Side-chain replacements in a nanobody modelled against a Kribbella CBS domain protein

Target, a CBS domain protein from Kribbella: MAELVVGAIMTRNPVAVRPGTLFKDVVCALLAGEVCAVPVIDEGRKLVGIVAEGDILANLEFHGGLDPAPILRTGDGRKRWRMAAATTAAELMANAPCVVRVDTCTDRAARALAHSRQHLLCVVDNELRLVGVVTARNLLTLYQRSDDSIAAEVTALLTAHQGRPARTPADITINVCHGVVVLAGSLTYRSRVEQAGLVTSHVAGVVAVHNQLTYEVDDMLVTGF

Starting nanobody (VHH): QVQLQESGGGLVQPGGSLRLSCAASGRTSSIYAMGWFRQAPGKGREFVASITSSFGYTDYTDSVKGRFTISRDNAKNTMYLQMNNLKPEDTATYYCARSDVDDLPADEEDVDHWGQGTQVTVSS

The site comprised a largely nonpolar loop and strand running from target A94 to R101, the neighbouring residues L47 to G49, V124 and L128, and a helix bearing R108, R111, A112 and H115, followed by a loop at S116 to Q118. Residues were numbered sequentially along each chain, without an antibody scheme.

All structures and effects on binding came from computation; none was measured. Each mutant carried replacements in the binder and was compared with the template, the best design up to that point. The first template was the starting nanobody, which could not be placed reliably on the target.

D103E, in CDR3, was predicted to bind worse. The replacement kept the negative charge and added one methylene group. Neither design had a dependable pose, so contacts could not explain the difference.

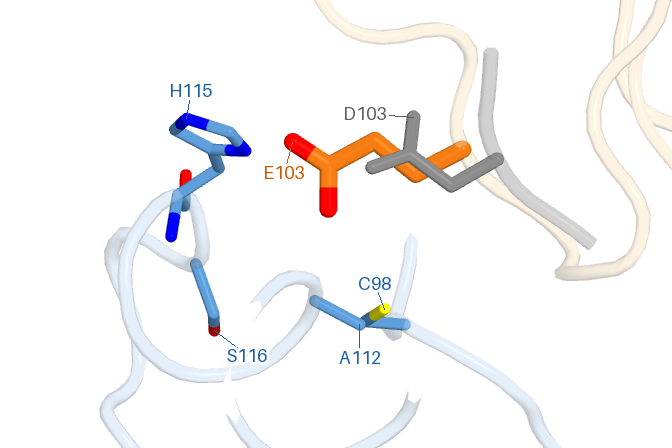
Binder D103E with target C98, A112, H115 and S116, showing the old side chain in gray, the new one in orange and target residues in blue. In every panel, a dashed line is a polar contact in that particular model; the text counts only contacts that most of the models share.

P105L+D112Y also gave a predicted loss. It removed a backbone-restricting proline and a negative charge from CDR3, adding bulk at both positions. The binding mode remained uncertain, and the two effects could not be separated.

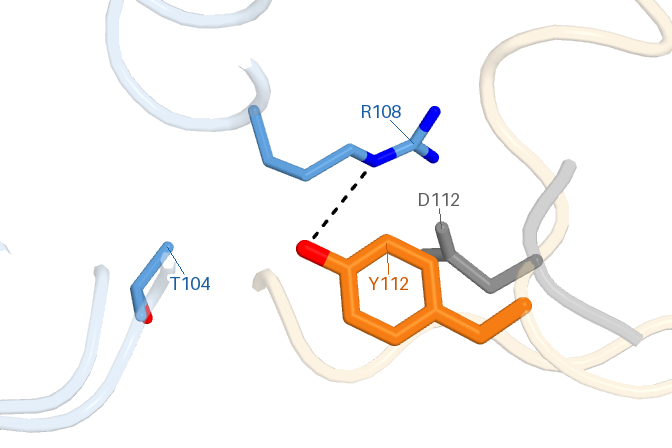
Binder D112Y with target T104 and R108.

Y57E, in CDR2, produced a predicted gain and became the template. With a flexible acid in place of the aromatic ring, the nanobody adopted a defined pose in which E57 rested against target A96. Alanine offers no charge to pair with, and the contacts of Y57 were unknown, so the chemical reason was unclear.

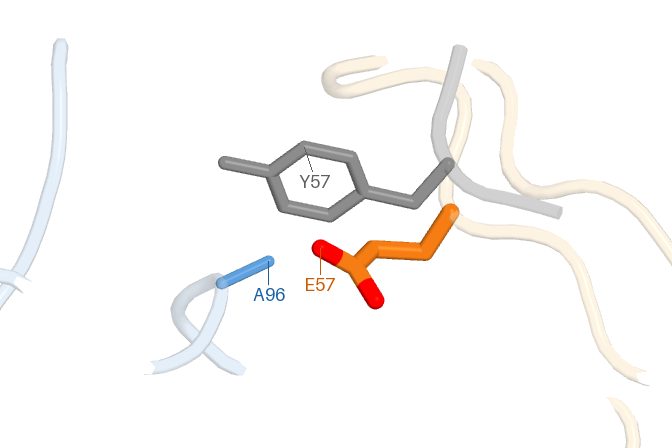
Binder Y57E with target A96.

D112S was predicted to bind worse than this new template. Binder D112 had formed a salt bridge from CDR3 to R108 on the target helix, whereas the mutant had no reliable placement. Serine is shorter and neutral, which suggested that the charge pair helped to anchor the loop.

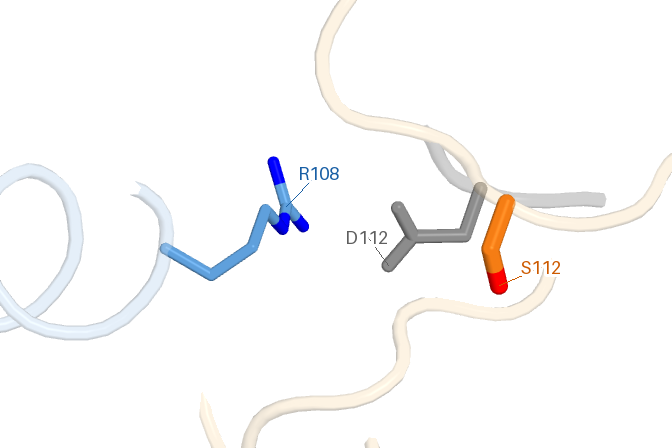
Binder D112S with target R108.

S54F+V101E+D102Y+D112W caused a large predicted loss. In the template, CDR2 residue S54 touched target L128, V101 lay against target V100 and R108, and D102 contacted target V99 and shared a main-chain hydrogen bond with it. The mutant lost its defined pose. A charge at position 101, removal of the D112 salt bridge or crowding by three new aromatic side chains could each have contributed.

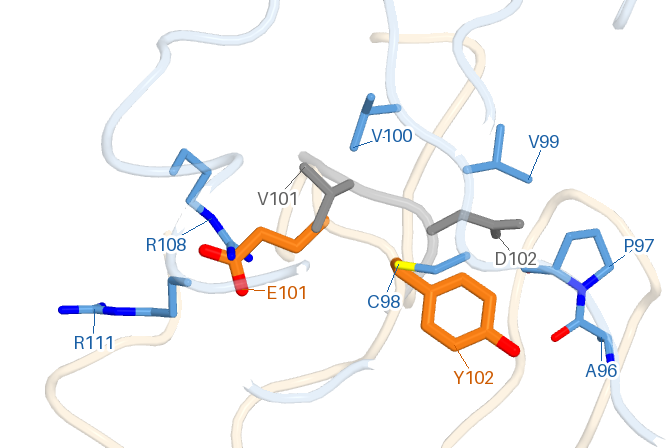
Binder D102Y and V101E, laid onto the template pose, with target A96 to V100, R108 and R111.

V101K alone was predicted to bind far worse. The compact valine had fitted against target V100 and R108, and no dependable pose remained with lysine. A long, positively charged side chain probably suited neither the nonpolar contact nor the nearby arginine.

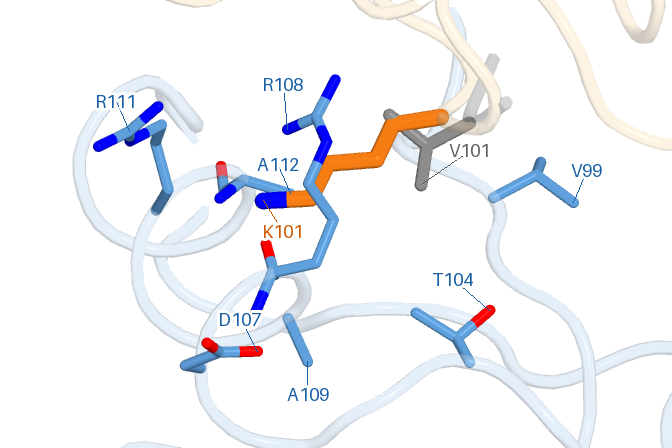
Binder V101K, laid onto the template pose, with target residues including V99, R108, R111 and A112.

D103Y+E109W yielded a predicted gain, and both CDR3 replacements were carried forward with Y57E. D103 had only grazed target R108 and H115, whereas Y103 lay against H115 and hydrogen-bonded to it; binder P105 gave up its own contact with that histidine. Position 109 made no persistent target contact before or after. The contacts pointed to tyrosine, whose ring and hydroxyl allow both kinds of interaction, but neither replacement was tested alone.

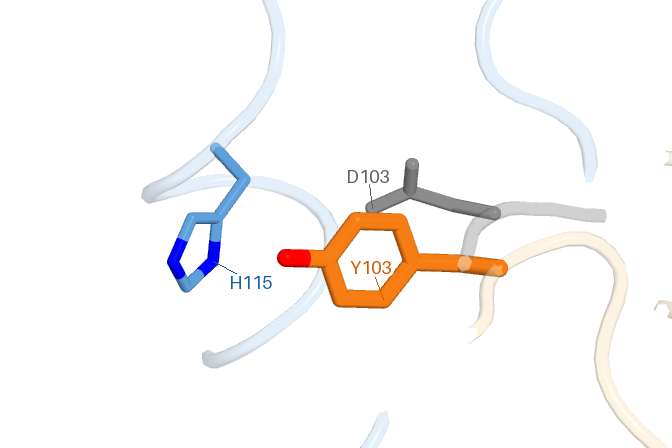
Binder D103Y with target H115.

S54L+E57F+D102S+L104P was predicted to bind far better and became the template. The pose shifted. In CDR2, L54 reached target V99 as well as the L128 that serine had touched, and F57 covered target A94, N95 and A96, where glutamate had met only A96. In CDR3, D102 had been resting against target V99, and S102 formed a main-chain hydrogen bond with it. P104 met target A96, whereas L104 had lacked a steady partner.

Elsewhere, binder I31 gained contact with target V99, and binder V101 with target V100 and A112. Binder F55 left target A96, and hydrogen bonds from binder S30 to the target N126 backbone and from the binder D100 backbone to target R101 disappeared. Broader coverage of the nonpolar loop and strand, perhaps helped by a proline-stiffened CDR3, plausibly outweighed these losses, although no single replacement could be credited.

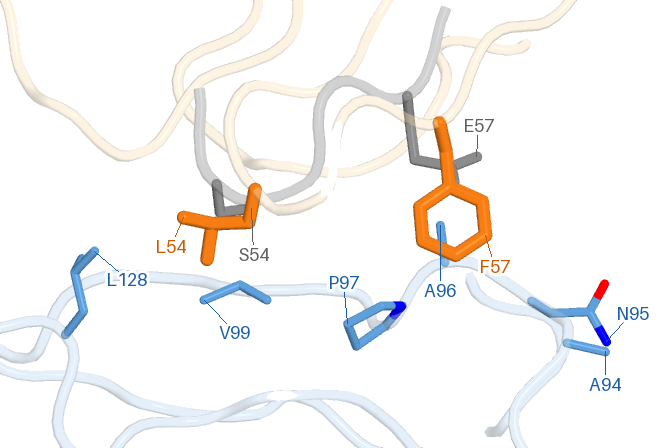
Binder E57F and S54L with target A94 to P97, V99 and L128.

L54R+D100Y+V101I+Y103I led to a large predicted loss. In the shifted template, Y103 lay along target A96, P97, C98 and S116 and hydrogen-bonded to the R117 backbone, while D100 scarcely reached target R108. The mutant could not be placed with confidence. Isoleucine at 103 lacked the ring and hydroxyl, and arginine at 54 brought charge to target V99 and L128. Either might have mattered, as might the added bulk at 100 and 101.

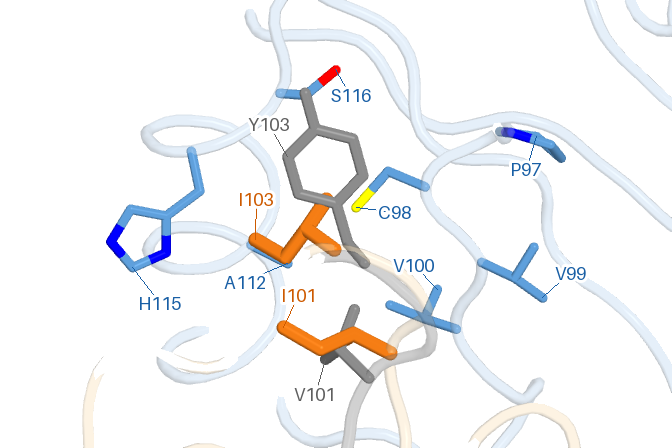
Binder Y103I and V101I with target P97 to V100, A112, H115 and S116.

F55L+S99T+V101K+A106P was predicted to bind far worse. Template F55 had covered target L47, V48 and P97, S99 had hydrogen-bonded to target R108, and A106 had only brushed H115. No defined pose survived. Lysine in place of the valine against target V100 and A112 was a likely cause, given its earlier result alone, but the other three replacements may have added to the effect.

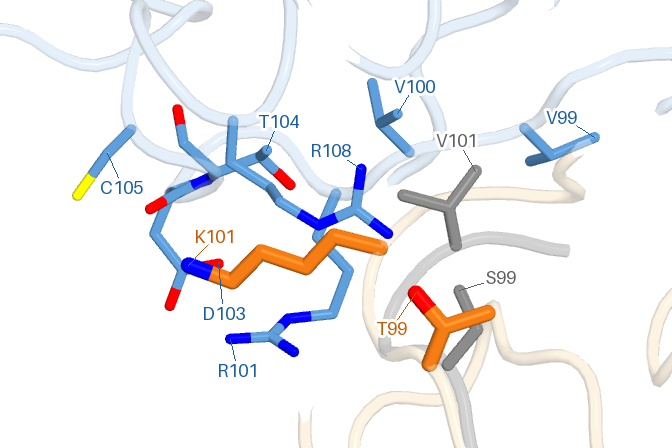
Binder V101K and S99T, laid onto the template pose, with target residues including V99, V100, R101 and R108.

For D110N, the outcome was a predicted loss. D110, in CDR3, had touched target H115 and hydrogen-bonded through its backbone to R108. N110 kept that bond and added another to R108, but the H115 contact was lost, as were those of binder Y103 with target A96 and P97. The extra bond apparently did not make up for reduced packing, or possibly for the loss of negative charge beside a basic helix.

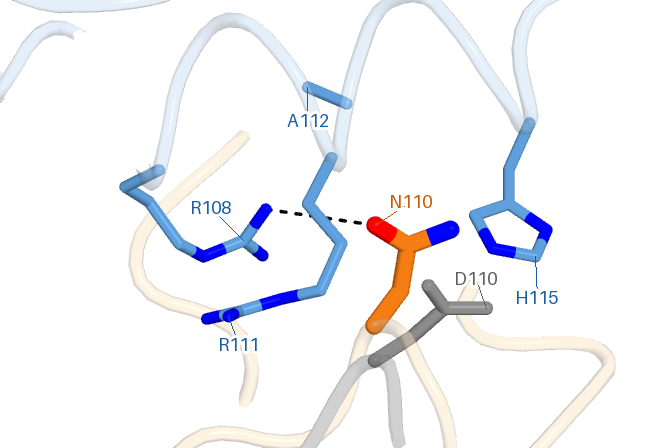
Binder D110N with target R108, R111, A112 and H115.

A large predicted loss followed L54D+Y103R+P104N+D112I. Three residues that had lain along the target loop and strand, L54 at V99, Y103 at A96 to C98 and P104 at A96, became charged or polar, while the acid paired with target R108 became nonpolar. The mutant had no reliable pose, consistent with mismatched chemistry on both parts of the site.

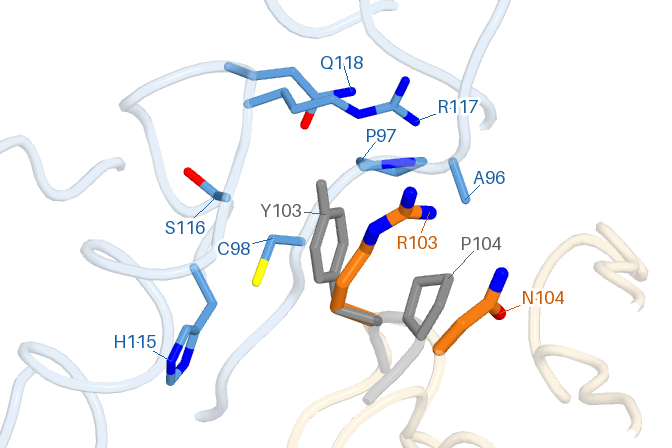
Binder Y103R and P104N with target A96 to C98 and H115 to Q118.

L54Y+D100K+S102I+D110T was likewise predicted to bind far worse, and its placement was uncertain. Removing two acids and adding a lysine may have disfavored the approach to target R108. The larger side chains might also have disturbed the fit of position 54 against target V99 and L128, or the main-chain bond between position 102 and V99. These possibilities were not separated.

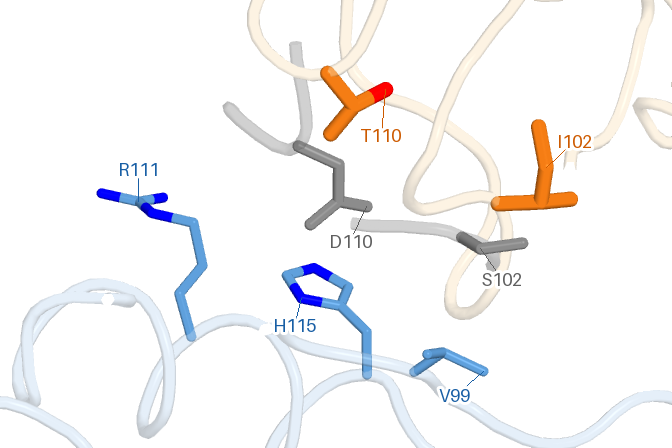
Binder S102I and D110T with target V99, R111 and H115.

V101Q+W109T resulted in a large predicted loss, again without a dependable pose. V101 had sat against target V100 and A112, whereas W109 had made only marginal contact with R111. Glutamine at 101 was therefore the likelier cause, suggesting that even a neutral polar side chain fitted poorly there, though a role for W109 was not excluded.

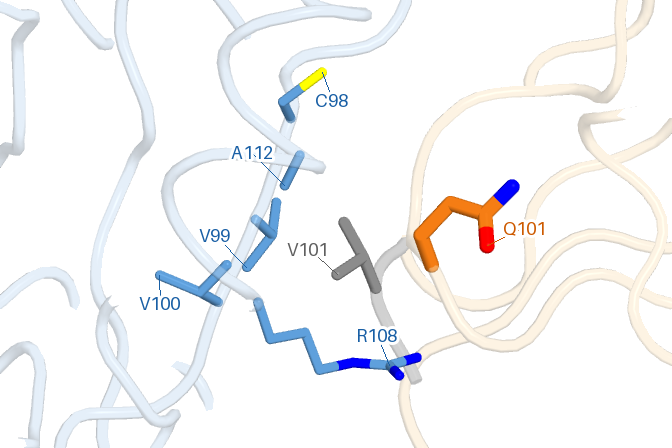
Binder V101Q with target C98, V99, V100, R108 and A112.

F57Y+D112L was predicted to bind far worse. It added a hydroxyl to the ring covering target A94 to A96 and removed the carboxylate paired with target R108, leaving no well-defined complex. Loss of the salt bridge would agree with the D112S result, but the effect of the hydroxyl was not isolated.

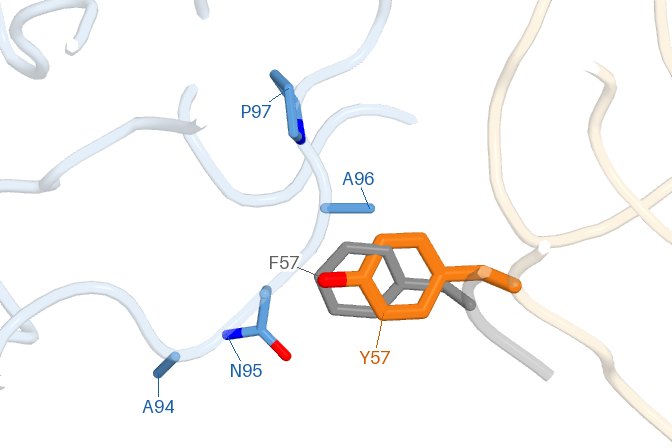
Binder F57Y with target A94, N95, A96 and P97.

The best design overall carried S54L+Y57F+D102S+D103Y+L104P+E109W, with position 57 having passed through glutamate. It had a confidently modelled interface and was predicted to bind far better than the starting nanobody.

Final design: QVQLQESGGGLVQPGGSLRLSCAASGRTSSIYAMGWFRQAPGKGREFVASITSLFGFTDYTDSVKGRFTISRDNAKNTMYLQMNNLKPEDTATYYCARSDVSYPPADEWDVDHWGQGTQVTVSS

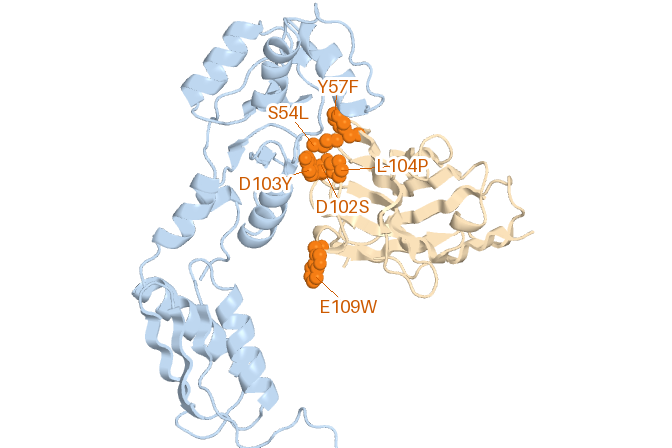
The whole final complex, with the target in pale blue, the binder in pale orange and side chains that differ from the start as orange spheres.

Overall, the predictions favored nonpolar coverage of the target loop and strand. In the binder, this meant leucine at 54 against target V99 and L128, phenylalanine at 55 against L47, V48 and P97, and phenylalanine at 57 over A94 to A96. CDR1 added support, with S29 at target R101 and I31 at V99, R101 and V124. In CDR3, the favored arrangement had a compact valine at 101 against target V100 and A112, serine at 102 pairing through its backbone with V99, tyrosine at 103 for packing and a hydrogen bond, and proline at 104 against A96. Several of these preferences rested on combined replacements only.

At the target helix, the predictions favored polar and acidic partners for R108: serine at binder position 99 and aspartates at 110 and 112. The changes to avoid were a charged or long polar side chain at 101, removal of either aspartate and, less certainly, charge at 54 or loss of the aromatic ring at 103.